A site that mixes greasy and charged side chains poses a chemical problem: a binder must cover nonpolar surface without stranding polar groups away from water. The site here, mostly helical with a stretch of loop, belonged to a Bacillaceae protein of the alkyl hydroperoxide reductase/thiol specific antioxidant/Mal allergen family. The binder was an antibody Fv. All structures and binding outcomes below were computed rather than measured.

Target sequence: MELRDKQHFELSTISGDETFRLLDFKGTPLVLTFWVSWCPDCERDLKIKHELAQKIPGDELQFVMIHVTGRDTSTEAGKAFMQEKGYSFLSLSDRGTQIYDAWHCMTAPTTFIMDSNLTVLGRLNDKSSFEELMTAIGKAIQ

Starting binder: VH: QVQLVQSGAEVKKPGASVKVSCKAFGYTFTSHEIHWVRQAPGQGLEWVGWIRPSSGKTNYAQKFQGRVTMTRDTSISTAYMELSRLRSDDTAVYYCARVVGKKFAEDIWGQGTMVTVSS VL: DIQMTQSPSSVSASVGDRVTIACRASESVYMMLNWYQQRPGKAPQLLIYAAKILQSGVPSRFSGSGSGTDFTLTINSLQPEDFATYYCQQTFSLHDTFGGGTKLEIK

The prefixes H: and L: mark the binder's heavy and light chains, numbered sequentially rather than by an antibody scheme, and unprefixed residues are the target's. Each variant was built on, and compared with, the best design so far, called the reference. The first reference was the starting binder, which could not be placed reliably on the target.

## Variant 1: H:Lys102

According to the prediction, changing H:lysine 102 to leucine gave far better binding than the reference. The binder now settled into a defined pose, with this CDR-H3 leucine against Ile56, Ile137 and Ile141. A lysine would probably pay heavily to bury its charge among isoleucines, whereas leucine matches their hydrocarbon surface. This variant became the reference.

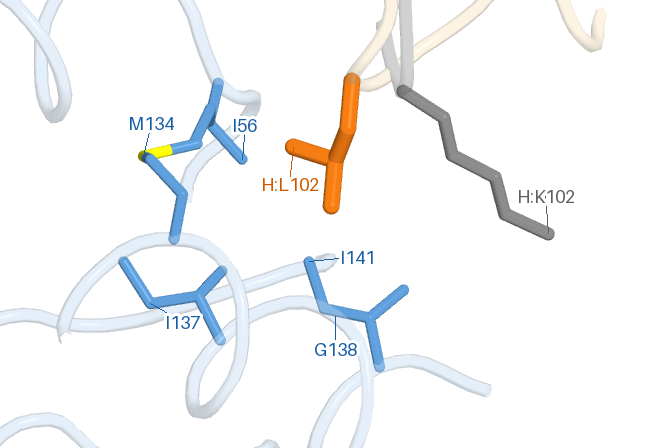
H:lysine 102 (gray) to leucine (orange), with target residues Ile56, Met134, Ile137, Gly138 and Ile141 in blue. Here and below, any dashes link polar atoms that lie close in one sampled model; the text goes by what most predictions agree on, which may be fewer bonds.

## Variant 2: H:Arg52

With H:arginine 52 changed to methionine, the modelled interaction lost much of its strength. The CDR-H2 arginine had hydrogen-bonded to the backbone of Gln54 and Lys55 while resting on Pro57. Methionine, whose side chain has no donors, kept only the proline contact. New packing of H:Phe104 on Leu52 and Met134 apparently could not replace those bonds, and arginine stayed.

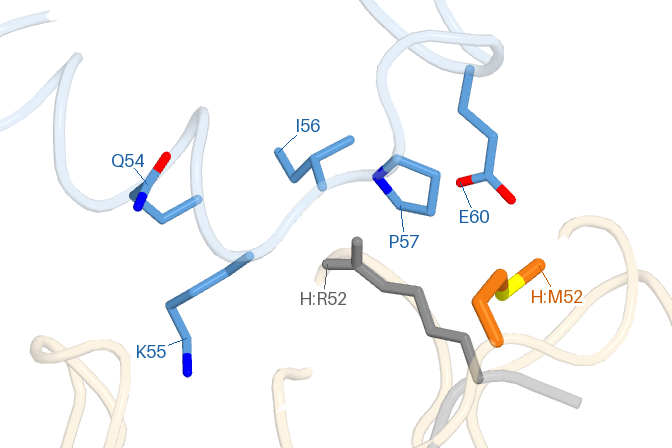
H:arginine 52 to methionine, beside target Gln54, Lys55 and Pro57.

## Variant 3: L:Tyr30

For L:tyrosine 30 to isoleucine, the computed verdict was weakened binding. Both CDR-L1 side chains touched Ile48 and Phe130, and the variant even added packing elsewhere, so the contacts did not explain the loss. A flat ring may cover this surface better than a branched chain. Tyrosine was retained.

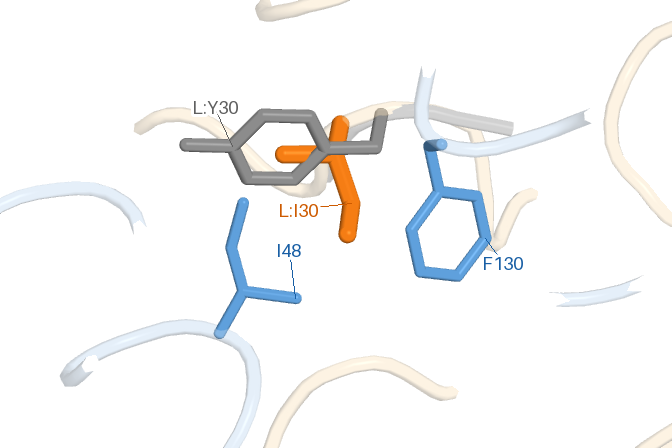
L:tyrosine 30 to isoleucine, with target Ile48 and Phe130.

## Variant 4: H:Leu102, H:Phe104 and L:Phe92

After the substitutions H:leucine 102 to tyrosine, H:phenylalanine 104 to serine and L:phenylalanine 92 to leucine, the binder was expected to hold far more loosely. In the reference, H:Leu102 had met the isoleucine cluster, H:Phe104 had lain on Lys55 and Ile56, and L:Phe92 on Ile48 and Glu51. The variant had no dependable pose and was dropped. Disturbed nonpolar packing was a plausible cause, but no single substitution could be blamed.

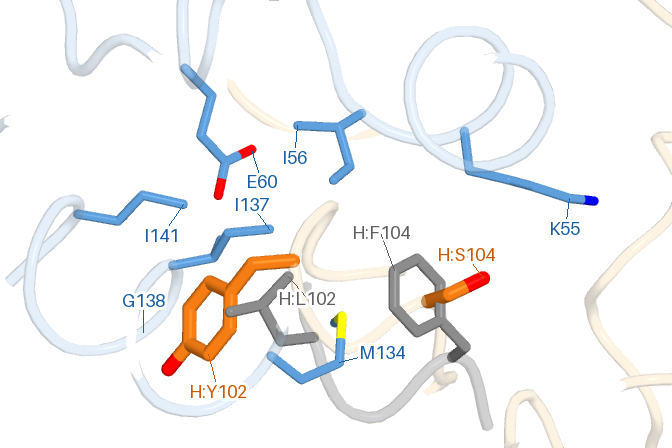
H:leucine 102 to tyrosine and H:phenylalanine 104 to serine, near target Lys55, Ile56, Ile137 and Ile141.

## Variant 5: L:Phe92

Changing L:phenylalanine 92 to aspartate brought a steep decline in predicted binding. The CDR-L3 ring that had covered Ile48 and Glu51 was gone, and the binder's placement became uncertain. A short carboxylate would offer the isoleucine little surface and might repel the glutamate. The reference stood.

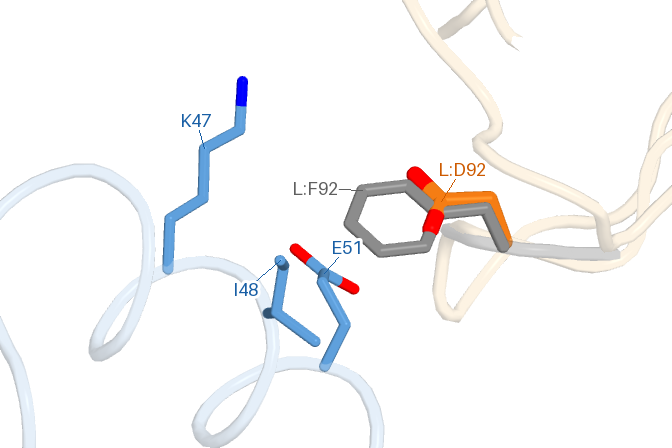
L:phenylalanine 92 to aspartate, overlaid on the reference pose beside target Lys47, Ile48 and Glu51.

## Variant 6: H:Trp50

With H:tryptophan 50 changed to alanine, computed binding deteriorated. The CDR-H2 tryptophan had only grazed Gln54, and alanine made no lasting contact. However, H:Arg52 also lost its hydrogen bond to the Gln54 backbone, suggesting that the large ring helped position its neighbour. Tryptophan was kept.

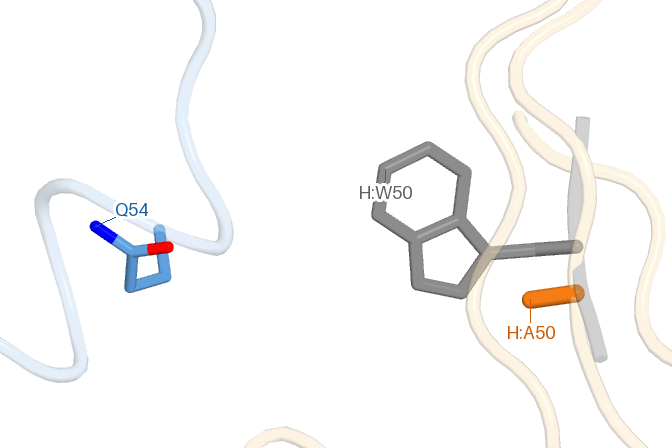
H:tryptophan 50 to alanine, near target Gln54.

## Variant 7: H:Arg52, L:Met31 and L:Phe92

The variant combining H:arginine 52 to valine, L:methionine 31 to tyrosine and L:phenylalanine 92 to lysine was predicted to bind far worse. It yielded no reliable pose and was set aside. It had given up the arginine's backbone bonds, the methionine that lay on Phe130 and Glu131, and the ring over Ile48, any of which might have mattered.

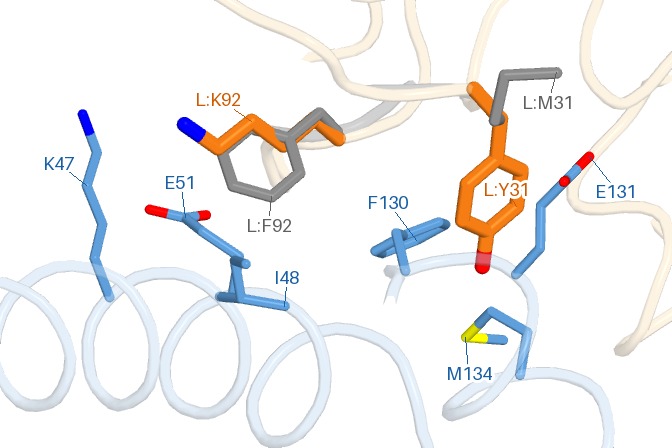
L:phenylalanine 92 to lysine and L:methionine 31 to tyrosine, overlaid on the reference pose near target Ile48, Glu51, Phe130 and Glu131.

## Variant 8: H:Glu33, L:Tyr30 and L:Ser93

With H:glutamate 33 to glutamine, L:tyrosine 30 to phenylalanine and L:serine 93 to glycine, the modelled interaction lost a great deal of strength. Previously H:Glu33 had brushed Lys55, the L:Ser93 backbone had hydrogen-bonded to that lysine, and L:Tyr30 had covered Ile48 and Phe130. Now no pose could be trusted. Removing a negative charge near Lys55, loosening the backbone with glycine or losing the tyrosine hydroxyl could each have contributed. None was carried forward.

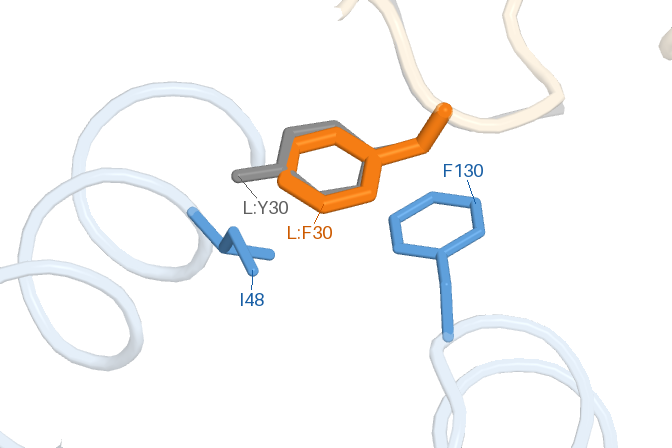
L:tyrosine 30 to phenylalanine, with target Ile48 and Phe130.

## Variant 9: H:Lys103

For H:lysine 103 to tyrosine, the prediction was improved binding. This CDR-H3 lysine had lacked a steady partner, whereas tyrosine lay against Met134, whose thioether suits aromatic rings. H:Leu102 also gained Met134 but left Ile56 and Ile141, and H:Arg52 lost its bond to Gln54. Covering the methionine seemingly outweighed these losses, and the variant became the reference.

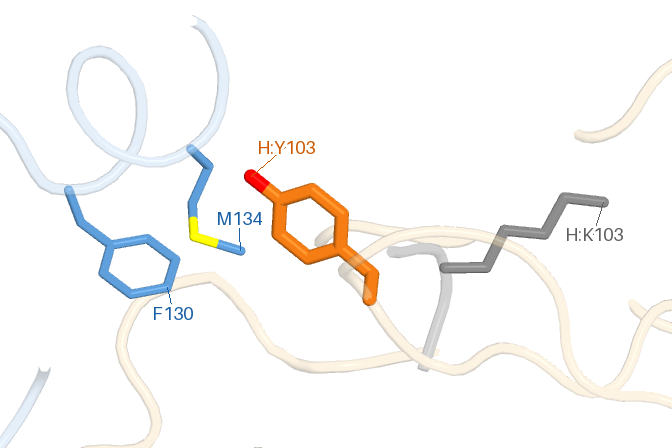
H:lysine 103 to tyrosine, beside target Phe130 and Met134.

## Variant 10: L:Met32

After L:methionine 32 was changed to leucine, the binder was expected to hold more loosely. Either CDR-L1 residue touched Phe130, so the contacts gave no clear reason. Perhaps the flexible, unbranched methionine fitted the ring more closely. It stayed in place.

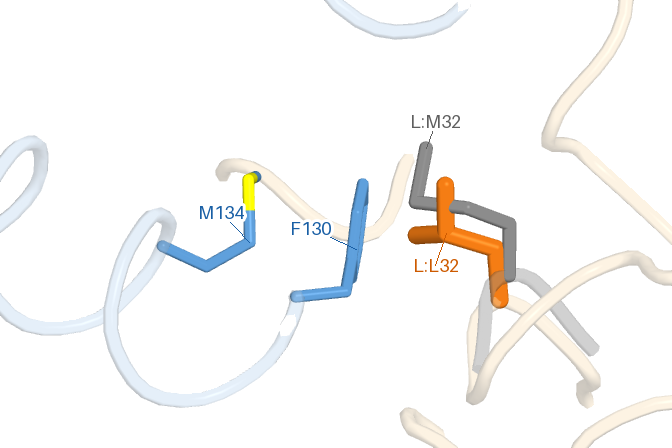
L:methionine 32 to leucine, near target Phe130 and Met134.

## Variant 11: L:Phe92

Changing L:phenylalanine 92 to glutamate led to a large decline in computed binding. As with aspartate, packing on Ile48 and Glu51 gave way to an unresolved pose. The longer acid brought no rescue, which pointed to charge or the missing ring rather than reach. Phenylalanine remained.

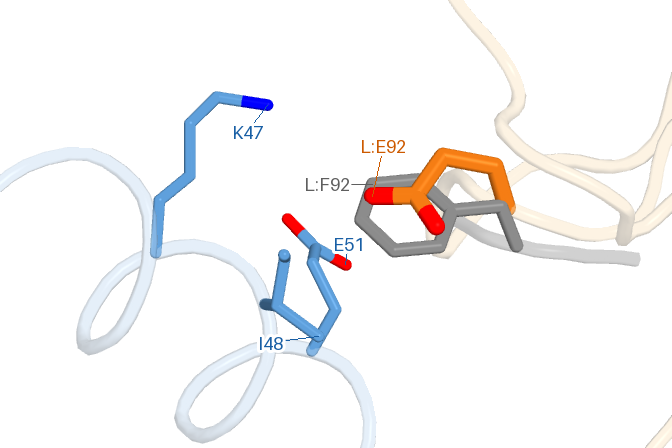
L:phenylalanine 92 to glutamate, with target Lys47, Ile48 and Glu51.

## Variant 12: L:Met32

With L:methionine 32 changed to phenylalanine, predicted binding deteriorated sharply. The ring kept Phe130 and added Leu52 and Met134, while neighbouring L:Met31 lost Glu131. Touching more residues evidently did not mean fitting better. Together with the leucine result, this suggested a space suited to a slender, adaptable chain, and methionine was retained.

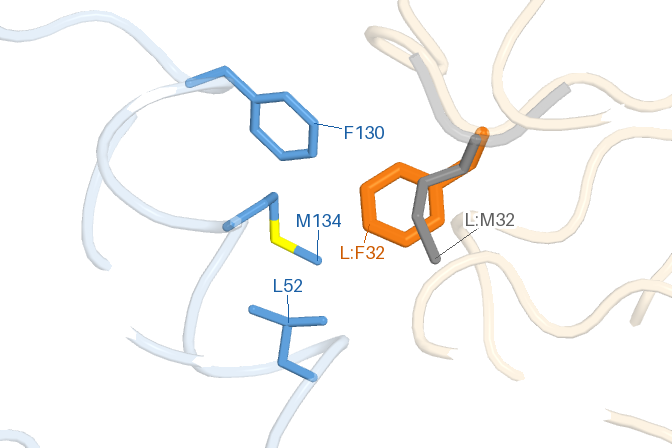
L:methionine 32 to phenylalanine, among target Leu52, Phe130 and Met134.

## Variant 13: H:Leu102, L:Tyr30 and L:Thr91

According to the prediction, combining H:leucine 102 to lysine, L:tyrosine 30 to phenylalanine and L:threonine 91 to serine made binding far worse. The lysine touched Met134 and hydrogen-bonded to its backbone, but lacked leucine's contact with Ile137. L:Phe30 still covered Ile48 and Phe130, and L:Ser91 kept the backbone bond to Lys55. Variant 1 made the lysine the likeliest cause, although the other substitutions could not be cleared. The reference was unchanged.

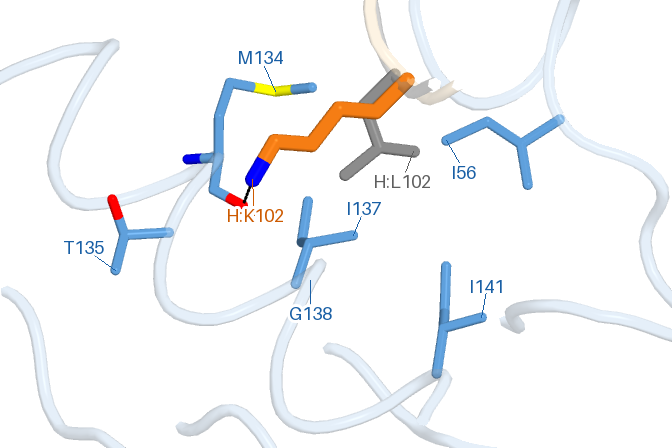
H:leucine 102 to lysine, near target Ile56, Met134, Ile137 and Ile141.

## Variant 14: H:Ser54, H:Val100 and L:Met31

With H:serine 54 to lysine, H:valine 100 to threonine and L:methionine 31 to serine, the modelled interaction gained strength. H:Lys54 formed a salt bridge with Asp59, where serine had found no stable partner. L:Ser31 traded methionine's packing on Phe130 and Glu131 for a hydrogen bond to Glu131, and neither residue at H:100 engaged the target steadily. Elsewhere, H:Arg52 regained its bond to Gln54 and H:Leu102 left Met134. Pairing the target's acids plausibly helped, but the effects were not separated. All three substitutions entered the reference.

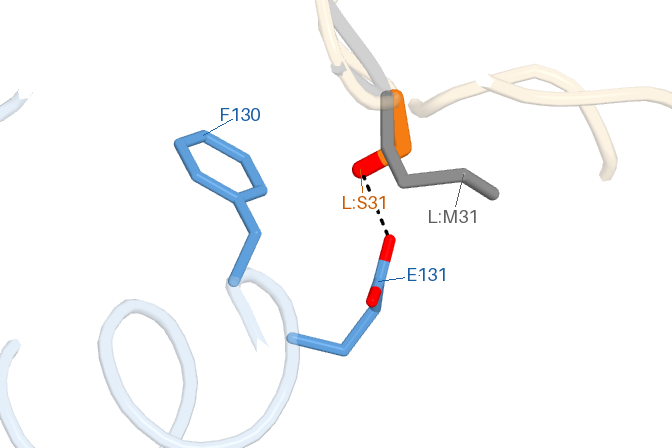
L:methionine 31 to serine, beside target Phe130 and Glu131.

## Variant 15: H:Tyr103

For H:tyrosine 103 to phenylalanine, computed binding was about the same. In the current reference, tyrosine touched both Phe130 and Met134. Phenylalanine kept only Met134, which H:Leu102 also regained. The ring thus seemed to matter more than its hydroxyl, and the reference kept tyrosine.

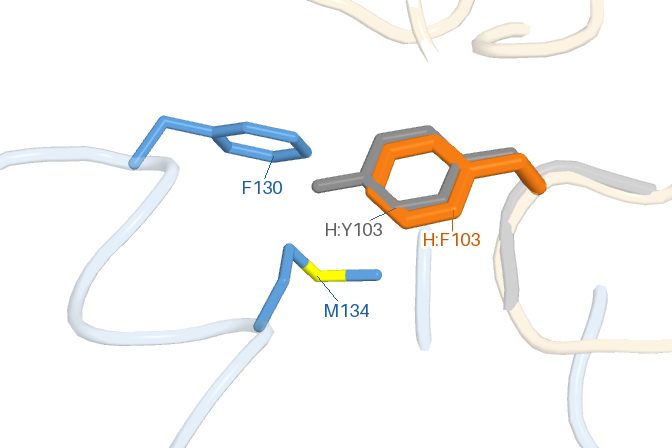
H:tyrosine 103 to phenylalanine, with target Phe130 and Met134.

## Variant 16: H:Leu102

After H:leucine 102 was changed to tryptophan, the binder was expected to hold more loosely. The indole rested on Gly138 and Ile141 instead of Ile137. It was probably too bulky for leucine's place, implying that size mattered here along with hydrophobicity. Leucine stayed.

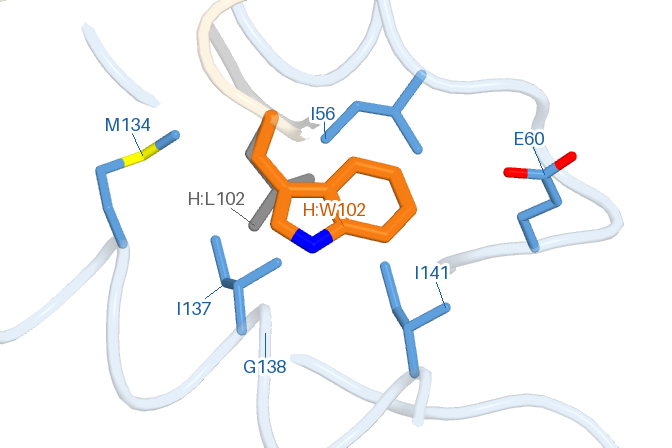
H:leucine 102 to tryptophan, near target Ile137, Gly138 and Ile141.

## The resulting design

Variant 14 was the best overall, with a confidently modelled interface and far better predicted binding than the start. It carried H:Lys54, H:Thr100, H:Leu102, H:Tyr103 and L:Ser31.

Final sequence: VH: QVQLVQSGAEVKKPGASVKVSCKAFGYTFTSHEIHWVRQAPGQGLEWVGWIRPKSGKTNYAQKFQGRVTMTRDTSISTAYMELSRLRSDDTAVYYCARVTGLYFAEDIWGQGTMVTVSS VL: DIQMTQSPSSVSASVGDRVTIACRASESVYSMLNWYQQRPGKAPQLLIYAAKILQSGVPSRFSGSGSGTDFTLTINSLQPEDFATYYCQQTFSLHDTFGGGTKLEIK

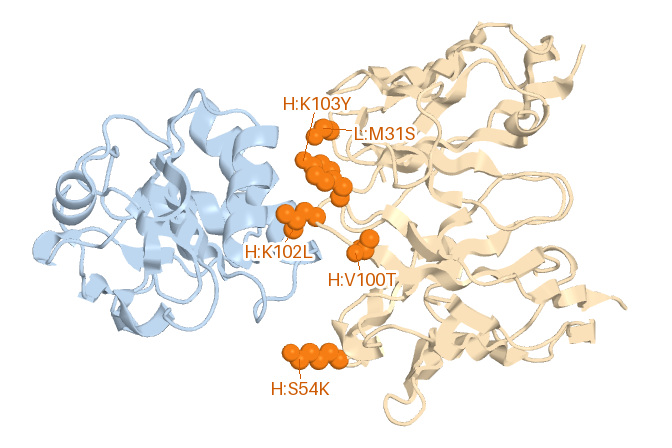
The whole final complex, with the target pale blue, the binder pale orange and side chains that differ from the start as orange spheres.

## What this target wanted

The predictions favored closely fitted nonpolar side chains against the helices: a medium aliphatic residue at H:102 for Ile137, an aromatic ring at H:103 for Met134, rings at L:30 and L:92 around Ile48, and flexible methionine at L:32 against Phe130. H:Phe104 covered Lys55 and Ile56, though it was never varied alone.

Around this packing, they favored matched polar partners, most clearly arginine at H:52 for the backbone of Gln54 and Lys55, apparently supported by H:Trp50. A positive charge at H:54 for Asp59 and a small hydroxyl side chain at L:31 for Glu131 were favored only as part of a group. The final model also paired L:Glu27 with Lys47, laid L:Leu94 on Gln54, and held Lys55 with L:Asp96 and the backbones of L:Thr91 and L:Ser93.

The predictions argued against lysine or great bulk at H:102, acids at L:92, isoleucine at L:30, branched or aromatic replacements at L:32, and removing the hydrogen-bond donors at H:52.